# Substitutions in a nanobody against a predicted ribosomal protein from Clostridium

Target, the predicted ribosomal protein or one domain of it: MKNKFLGFIGLIKRAGKLLEGYNICEEKIKKNKVYFIVMCHDISENTWNKFLNYSNKYKIPIAKLSYSKEELGNAIGTKEIKVVGVADKNMGKKLYDLWQKEEKL

Starting nanobody, numbered sequentially: EVQLVESGGGLVKPGGSLRLSCAASGFDFDFTAAAWFRQAPGKEREFVSAIRNERRTLYADSVKGRFTISRDNAKNSLYLQMNSLRAEDTAVYYCARSFRLQLLHRPSKYQYWGQGTLVTVSS

A model of the two together, with the target as the first chain:
């Protein structure tokens, strides 16, 4: 794991605070249990728009990563993953700060 | 419920300075992107500056070196320090906030807008 962003996603998973996939993210968003939503670069427009609507409705920050579904999956020990959510406010803030250091405005 | 309220606009002579403020309420905006846009009479709304945090700022070329964006997350506030003002800076200035954290120069990416504060730069 070469970068702090992907490494920290792995740590969030080991702490039991990573929501992995479309369905669990959707469920926990509706219960106000999600503090940051990130999606792979190759996410479909339909999925992006669905979670953007959730982001607006539930006031949750959202970002599309520069990482493919395979790169994101590899960070958490799976073949691929398209959508993850962070179920802890402080870990969400840390992941957001790490993302900002990598991403151009 | 969510409100953005700009203040600090007014009449100022060329070369002068103004500081705009935008107070946000209704929830915690710590994780939002924030921006200033402006619209002069007869023109389209244009990007002025955006911020995610103190180290991630963006400025339109026309204001670089003269304007400074900042935020105070404890006060849920956004600021624009405007120095060396020119007649072409005359516009209504809008603050905006977004949970979408990318493409911050595009007005379509912002969900929350203030009502605007007028800045007039005139002799």
């Amino acid at each position: 794991m070469k970068n702090k962003f992907l490494g920290f996603i792995g740590l969030i998973k080991r702490a039991g605070k990573l929501l992995e996939g479309y369905n669990i993210c959707e469920e926990k968003i509706k219960k106000n249990k999600v503090y940051f939503i990130v999606m792979c670069h190759d996410i479909s427009e339909n999925t992006w728009n669905k979670f953007l609507n959730y982001s607006n409705k539930y006031k949750i920050p959202i970002a599309k990563l520069s990482y493919s579904k395979e790169e994101l999956g590899n960070a958490i020990g799976t073949k691929e993953i398209k959508v993850v959510g962070v179920a802890d406010k402080n870990m969400g803030k840390k992941l957001y700060d790490l993302w900002q250091k990598e991403e151009k405005l | 419920e969510v409100q953005l309220v700009e203040s600090g606009g007014g009449l100022v002579k060329p070369g002068g300075s103004l500081r705009l403020s935008c107070a946000a309420s209704g929830f915690d905006f710590d994780f939002t992107a924030a921006a200033w846009f402006r619209q002069a009479p007869g023109k389209e709304r244009e990007f002025v500056s955006a911020i995610r945090n103190e180290r991630r700022t963006l400025y339109a070329d026309s204001v670089k070196g003269r304007f400074t964006i900042s935020r105070d997350n404890a006060k849920n506030s956004l600021y624009l320090q405007m120095n060396s003002l020119r007649a072409e800076d005359t516009a209504v200035y809008y603050c905006a906030r977004s949970f979408r954290l990318q493409l911050l120069h595009r007005p379509s990416k912002y969900q929350y807008w203030g009502q605007g504060t007028l800045v007039t730069v005139s002799s």

All structures and binding effects described here come from computation, not experiment.

## Phe31Ile/Leu101Lys/Gln102Gly

Phe31Ile/Leu101Lys/Gln102Gly, in CDR1 and CDR3, is predicted to diminish binding relative to the starting nanobody, which remains the reference, the best design so far. Neither can be placed reliably on the target, so contacts offer no explanation.

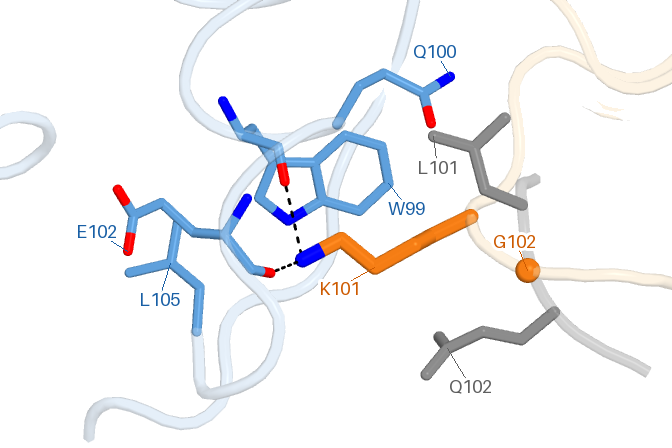
Leu101Lys/Gln102Gly near target Trp99 and Gln100, with the old binder superimposed on the new pose (old side chains gray, new orange, target blue). Throughout, dashed lines are the polar contacts of just the one model drawn; some don't hold up in repeat predictions, and the text doesn't count them.

## Arg56Asn/Arg100Asn

With Arg56Asn/Arg100Asn, the modelled interaction gets stronger, and this variant becomes the reference. A defined pose emerges: CDR2 Asn56 hydrogen-bonds to the backbone of target Gln100 and meets target Leu105, while CDR3 Asn100 rests against target Leu52. Removing two long, positive side chains may suit this lysine-rich target.

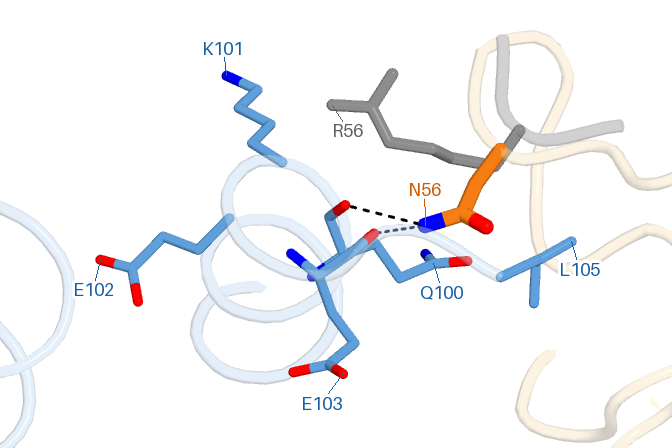
Arg56Asn beside target Gln100, Glu103 and Leu105.

## Arg55Glu/Phe99Met/Asn100Met

Arg55Glu/Phe99Met/Asn100Met weakens the modelled interaction and leaves the pose uncertain. In the reference, CDR3 Phe99 lies along target Lys59, Ile60 and Pro61 and pairs its backbone with target Ile62, whereas CDR2 Arg55 only grazes target Lys101. Losing the ring is a plausible cause, though not an isolated one.

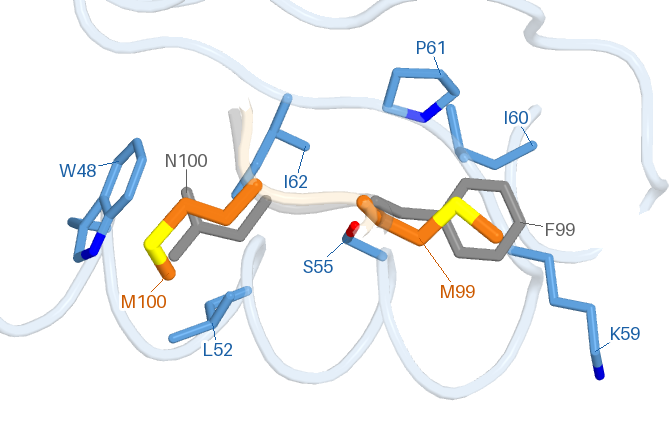
Phe99Met/Asn100Met with target Trp48, Leu52 and Lys59 through Ile62.

## Phe31Asp/Asn53Ser/Phe99Gln

Phe31Asp/Asn53Ser/Phe99Gln is predicted to diminish binding sharply, and no reliable placement remains. CDR1 Phe31 had covered target Pro61, Lys93 and Tyr96, while CDR2 Asn53 scarcely reached target Gln100. Making both phenylalanines polar probably strips nonpolar cover from around target Pro61.

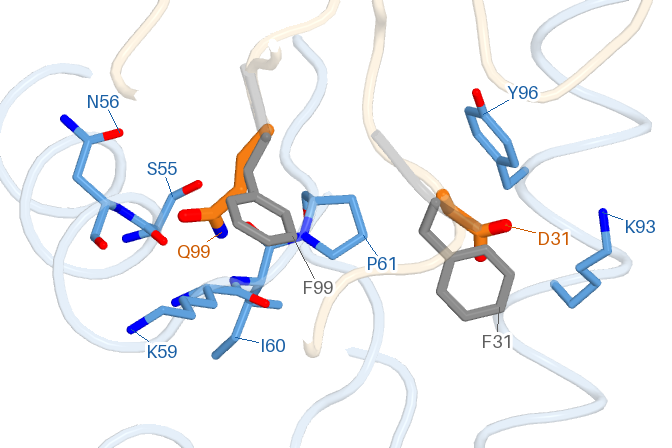
Phe99Gln/Phe31Asp superimposed on the earlier pose, near target Lys59, Pro61 and Tyr96.

## Phe27Gln/Gln102Ala/Gln111Phe

The modelled interaction gets much weaker with Phe27Gln/Gln102Ala/Gln111Phe, and the pose becomes unresolved. In the reference, CDR1 Phe27 contacts target Lys59, and CDR3 Gln102 and Gln111 hydrogen-bond to the target's Lys64 backbone and Asn56, respectively. Alanine and phenylalanine side chains cannot make those bonds, which may contribute.

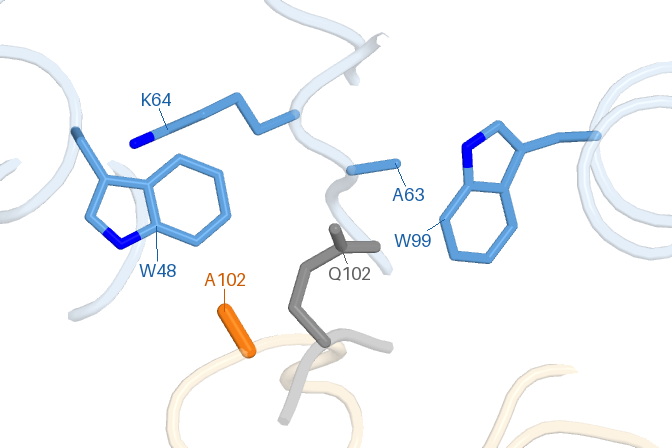
Gln102Ala near target Trp48, Ala63, Lys64 and Trp99.

## Phe31Ile/Asn100Tyr/Gln102Asn

Phe31Ile/Asn100Tyr/Gln102Asn is predicted to boost binding and is carried forward. Binder Ile31 keeps the partners of the phenylalanine, and Tyr100 reaches target Trp48 and Ile62 as well as Leu52. The shorter binder Asn102 retains the bond to the backbone of target Lys64 and now also fits against that residue. Closer packing along CDR3 may explain the gain.

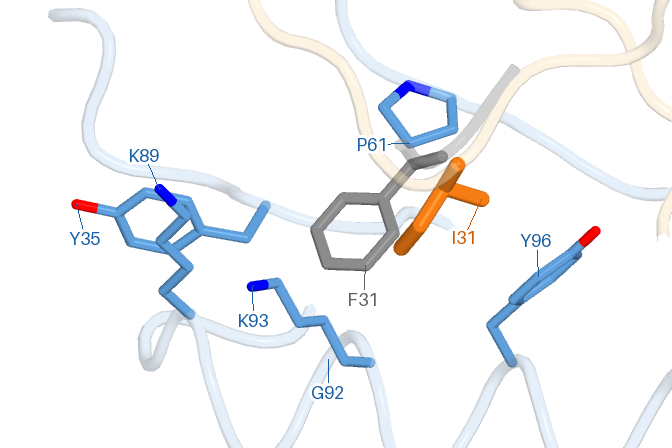
Phe31Ile among target Pro61, Lys93 and Tyr96.

## Phe29Ser/Asn53Gly/Phe99Tyr

Phe29Ser/Asn53Gly/Phe99Tyr makes the modelled interaction much stronger and becomes the reference. Binder Gly53 trades the asparagine's hydrogen bond to target Gln100 for a backbone bond to target Tyr96, while binder Asn56 gains a bond to Gln100. Binder Tyr99 preserves the phenylalanine's contacts, and Ser29, replacing a ring with no steady partner, brushes target Pro61.

Glycine may let CDR2 settle more favorably, but its share cannot be separated. The gain comes despite a lost salt bridge between binder Asp30 and target Lys93.

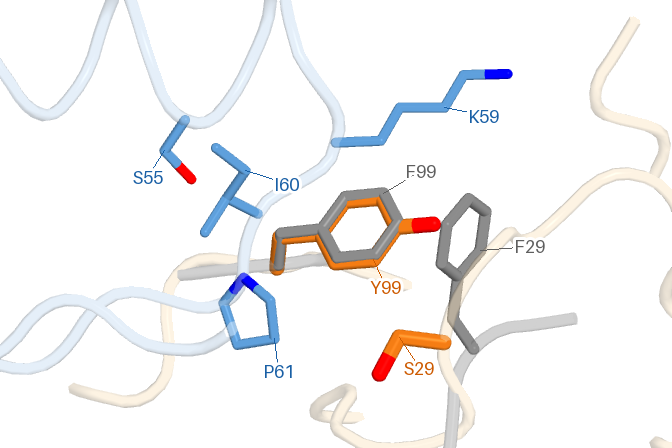
Phe99Tyr/Phe29Ser beside target Lys59, Ile60 and Pro61.

## Ser29Tyr/Arg52Trp/Gly53Gln

Predicted binding falls steeply with Ser29Tyr/Arg52Trp/Gly53Gln, which has no dependable pose. In the reference, CDR2 Arg52 lies among target Tyr96, Trp99, Gln100 and Leu105, hydrogen-bonding to Gln100 and the Glu103 backbone. Tryptophan is unlikely to reproduce that network, and added bulk at binder positions 29 and 53 may crowd the interface.

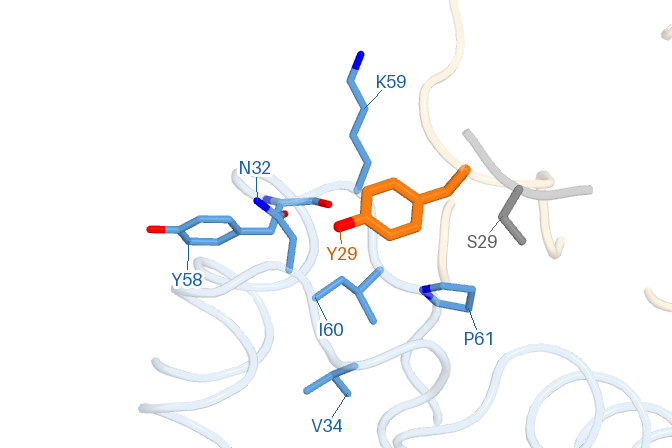
Ser29Tyr superimposed on the earlier pose, near target Tyr58, Lys59 and Pro61.

## Tyr100Asn/Ser108Glu/Gln111Asp

Tyr100Asn/Ser108Glu/Gln111Asp leaves the modelled interaction essentially unchanged, and the reference stands. Within CDR3, Asn100 loses target Ile62 but keeps Trp48 and Leu52, and binder position 108 stays out of steady contact. Binder Asp111 gives up the hydrogen bond to target Asn56. The ring at binder position 100 therefore looks dispensable.

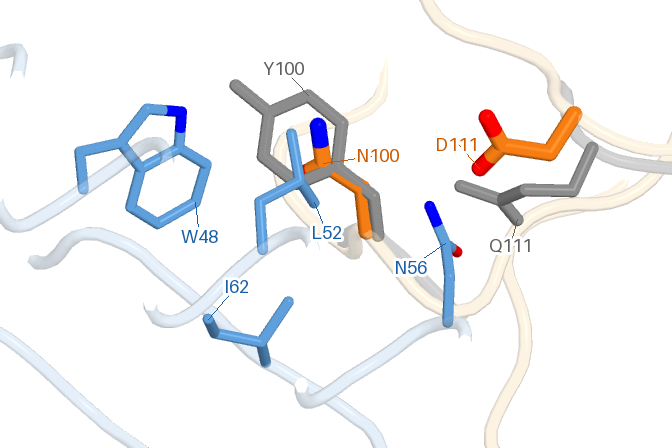
Tyr100Asn/Gln111Asp with target Trp48, Leu52, Asn56 and Ile62.

## Ile31Trp/Thr32Met/Asn56Val

Ile31Trp/Thr32Met/Asn56Val is predicted to diminish binding. In CDR1, Trp31 adds contacts with target Phe36 and Gly92, while Met32 has no steady partner. Binder Val56 forfeits the asparagine's hydrogen bonds to target Gln100, Glu103 and Leu105, and binder Arg52 also loses contacts. The damage to CDR2 appears to outweigh the broader CDR1 contact.

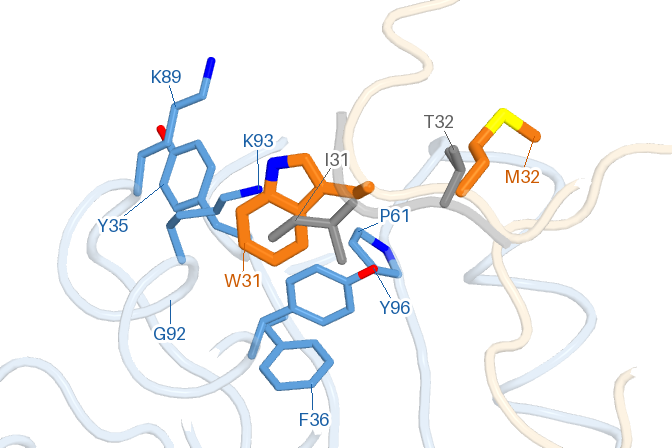
Ile31Trp/Thr32Met near target Phe36, Pro61, Gly92 and Tyr96.

## Lys109Val/Gln111Asp

With Lys109Val/Gln111Asp, the modelled interaction gets weaker. Binder Asp111 still meets target Asn56 but lacks the hydrogen bond, and neither residue at binder position 109 engages the target steadily. Because Gln111Asp also appeared in a neutral variant, the contacts do not fully explain this decline.

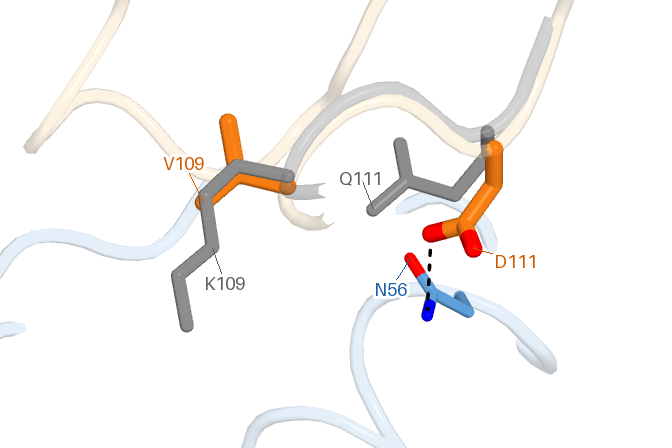
Gln111Asp/Lys109Val with target Asn56.

## Gly53Val/Tyr99Arg/Leu101Ile

Gly53Val/Tyr99Arg/Leu101Ile greatly weakens the modelled interaction and leaves the placement in doubt. In the reference, binder Leu101 nestles among target Phe36, Ile62, Ala63, Tyr96 and Trp99, and both it and binder Tyr99 pair backbones with target Ile62. Beta-branched residues at binder positions 53 and 101 could disturb backbone bonding, and Arg99 would bring positive charge near target Lys59.

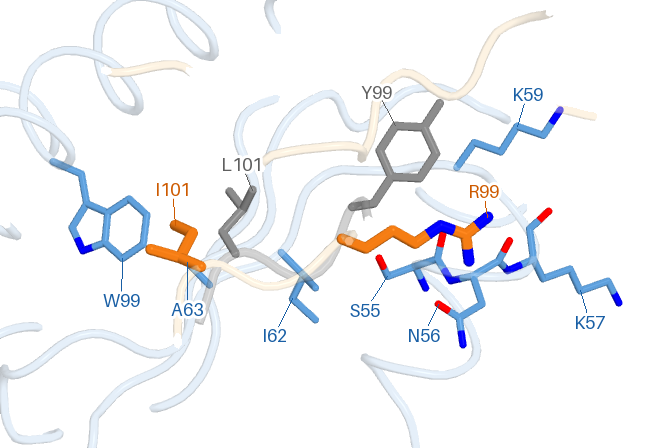
Leu101Ile/Tyr99Arg superimposed on the earlier pose, near target Lys59, Ile62 and Trp99.

## Asp28Gln/Arg52Gln/Tyr100Phe

Asp28Gln/Arg52Gln/Tyr100Phe is predicted to diminish binding substantially. Binder Phe100 keeps the tyrosine's contacts, and CDR1 Gln28 engages target Lys59 more fully. Binder Gln52, however, only skims the target and loses the arginine's hydrogen bonds, while binder Asn56 loses some of its own. This pattern points to Arg52Gln as the likeliest cause.

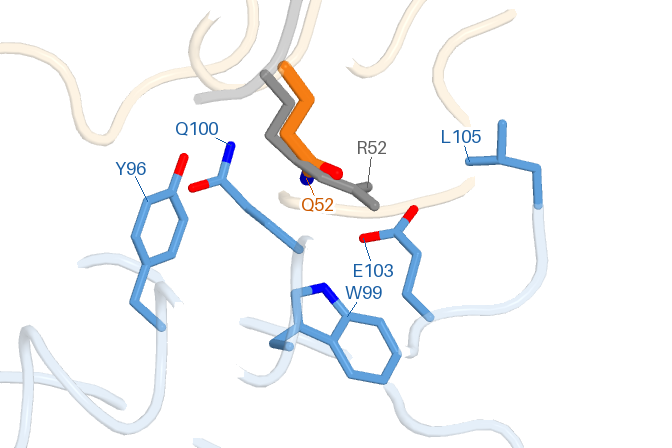
Arg52Gln among target Tyr96, Trp99, Gln100, Glu103 and Leu105.

## Ala34Met/Arg55Asp/Tyr100Asn

The modelled interaction gets stronger with Ala34Met/Arg55Asp/Tyr100Asn, the new reference. Contacts do not account for this: binder positions 34 (CDR1) and 55 (CDR2) have no steady partners before or after, and Asn100 keeps target Trp48 and Leu52 but loses Ile62. A more negative binder might suit the basic target, or Met34 might support the loops from within.

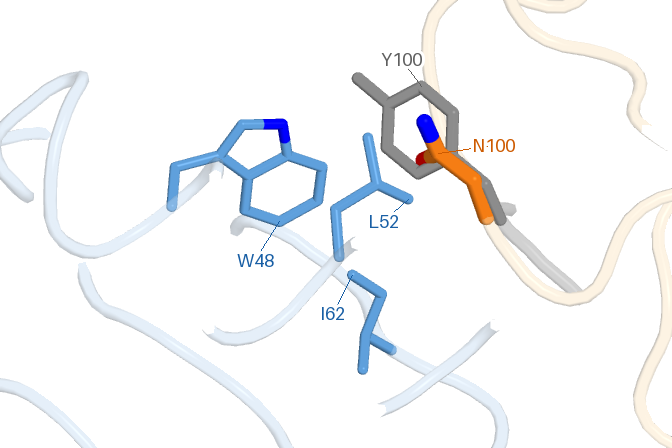
Tyr100Asn beside target Trp48, Leu52 and Ile62.

## Asn102Phe/Tyr112Thr

Asn102Phe/Tyr112Thr, in CDR3, makes the modelled interaction much weaker. Binder Phe102 spreads across target Trp48, Ala63, Lys64 and Trp99 but loses the hydrogen bond to the Lys64 backbone. Binder Thr112 drops the tyrosine's marginal contacts, and binder Gly26 and Arg52 lose bonds to target Lys59 and Gln100, respectively. Extra nonpolar contact apparently fails to compensate.

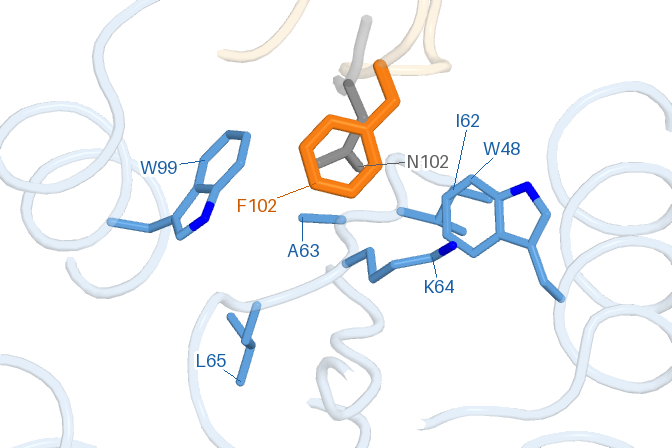
Asn102Phe among target Trp48, Ala63, Lys64 and Trp99.

## Asn56Gln/Thr57Ser/Leu58Asp

Asn56Gln/Thr57Ser/Leu58Asp, in CDR2, is predicted to diminish binding. The longer binder Gln56 still bonds to the backbone of target Leu105, but no longer to Gln100 or Glu103. Binder Asp58 largely loses the leucine's contact with target Leu105, and position 57 remains peripheral. Both polar reach and nonpolar cover may matter at the target's C-terminal end.

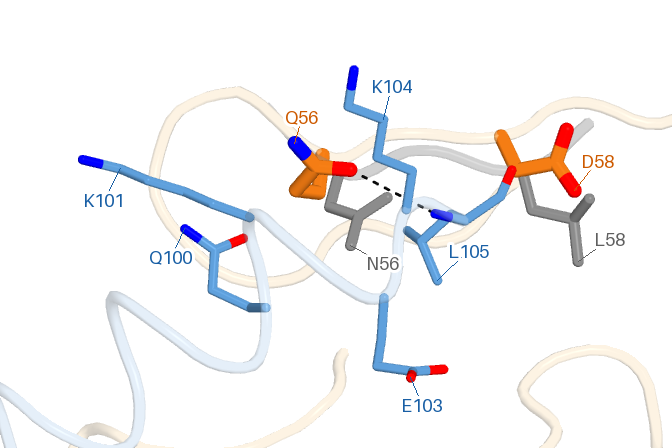
Asn56Gln/Leu58Asp near target Gln100, Glu103, Lys104 and Leu105.

## Arg52Asn/Asn102Gln/Leu104Thr

A large drop in predicted binding follows Arg52Asn/Asn102Gln/Leu104Thr, and the pose is no longer well defined. Binder Gln102 was compatible with an earlier pose, so the likelier causes are shortening Arg52 and replacing CDR3 Leu104, both of which had contacted target Leu105.

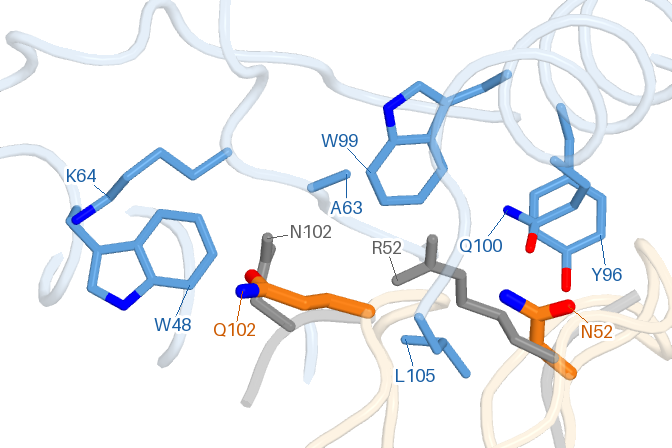
Asn102Gln/Arg52Asn superimposed on the earlier pose, near target Lys64, Trp99, Gln100 and Leu105.

## The final design and what the target favors

The best design overall is the Ala34Met/Arg55Asp/Tyr100Asn variant, which has a confidently modelled interface and is predicted to bind far more strongly than the start. Its accumulated substitutions are Phe29Ser/Phe31Ile/Ala34Met/Asn53Gly/Arg55Asp/Arg56Asn/Phe99Tyr/Arg100Asn/Gln102Asn.

Final sequence: EVQLVESGGGLVKPGGSLRLSCAASGFDSDITAMAWFRQAPGKEREFVSAIRGEDNTLYADSVKGRFTISRDNAKNSLYLQMNSLRAEDTAVYYCARSYNLNLLHRPSKYQYWGQGTLVTVSS

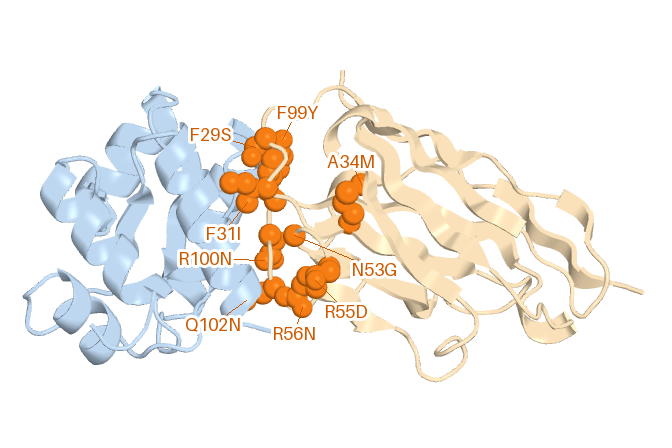
The final complex, with the target pale blue, the binder pale orange and side chains that differ from the start as orange spheres.

The predictions favor a CDR3 whose backbone pairs with the target strand at Ile62. It carries an aromatic residue at 99, leucine at 101 for the neighboring hydrophobic surface, and an amide at 102 to bond with the backbone of target Lys64. Asparagine suffices at binder position 100. In CDR1, a hydrophobic residue at 31 covers target Pro61 and Tyr96.

In CDR2, the predictions favor Arg52, Gly53 and Asn56, which hydrogen-bond to the target's last helix and tail, while binder Leu58 and Leu104 cover target Leu105. They disfavor replacing Arg52, enlarging Gly53, removing the ring at binder position 99, or trading the hydrogen bonds at 56 and 102 for nonpolar contact. Because every variant combines substitutions, these preferences for individual positions remain inferences.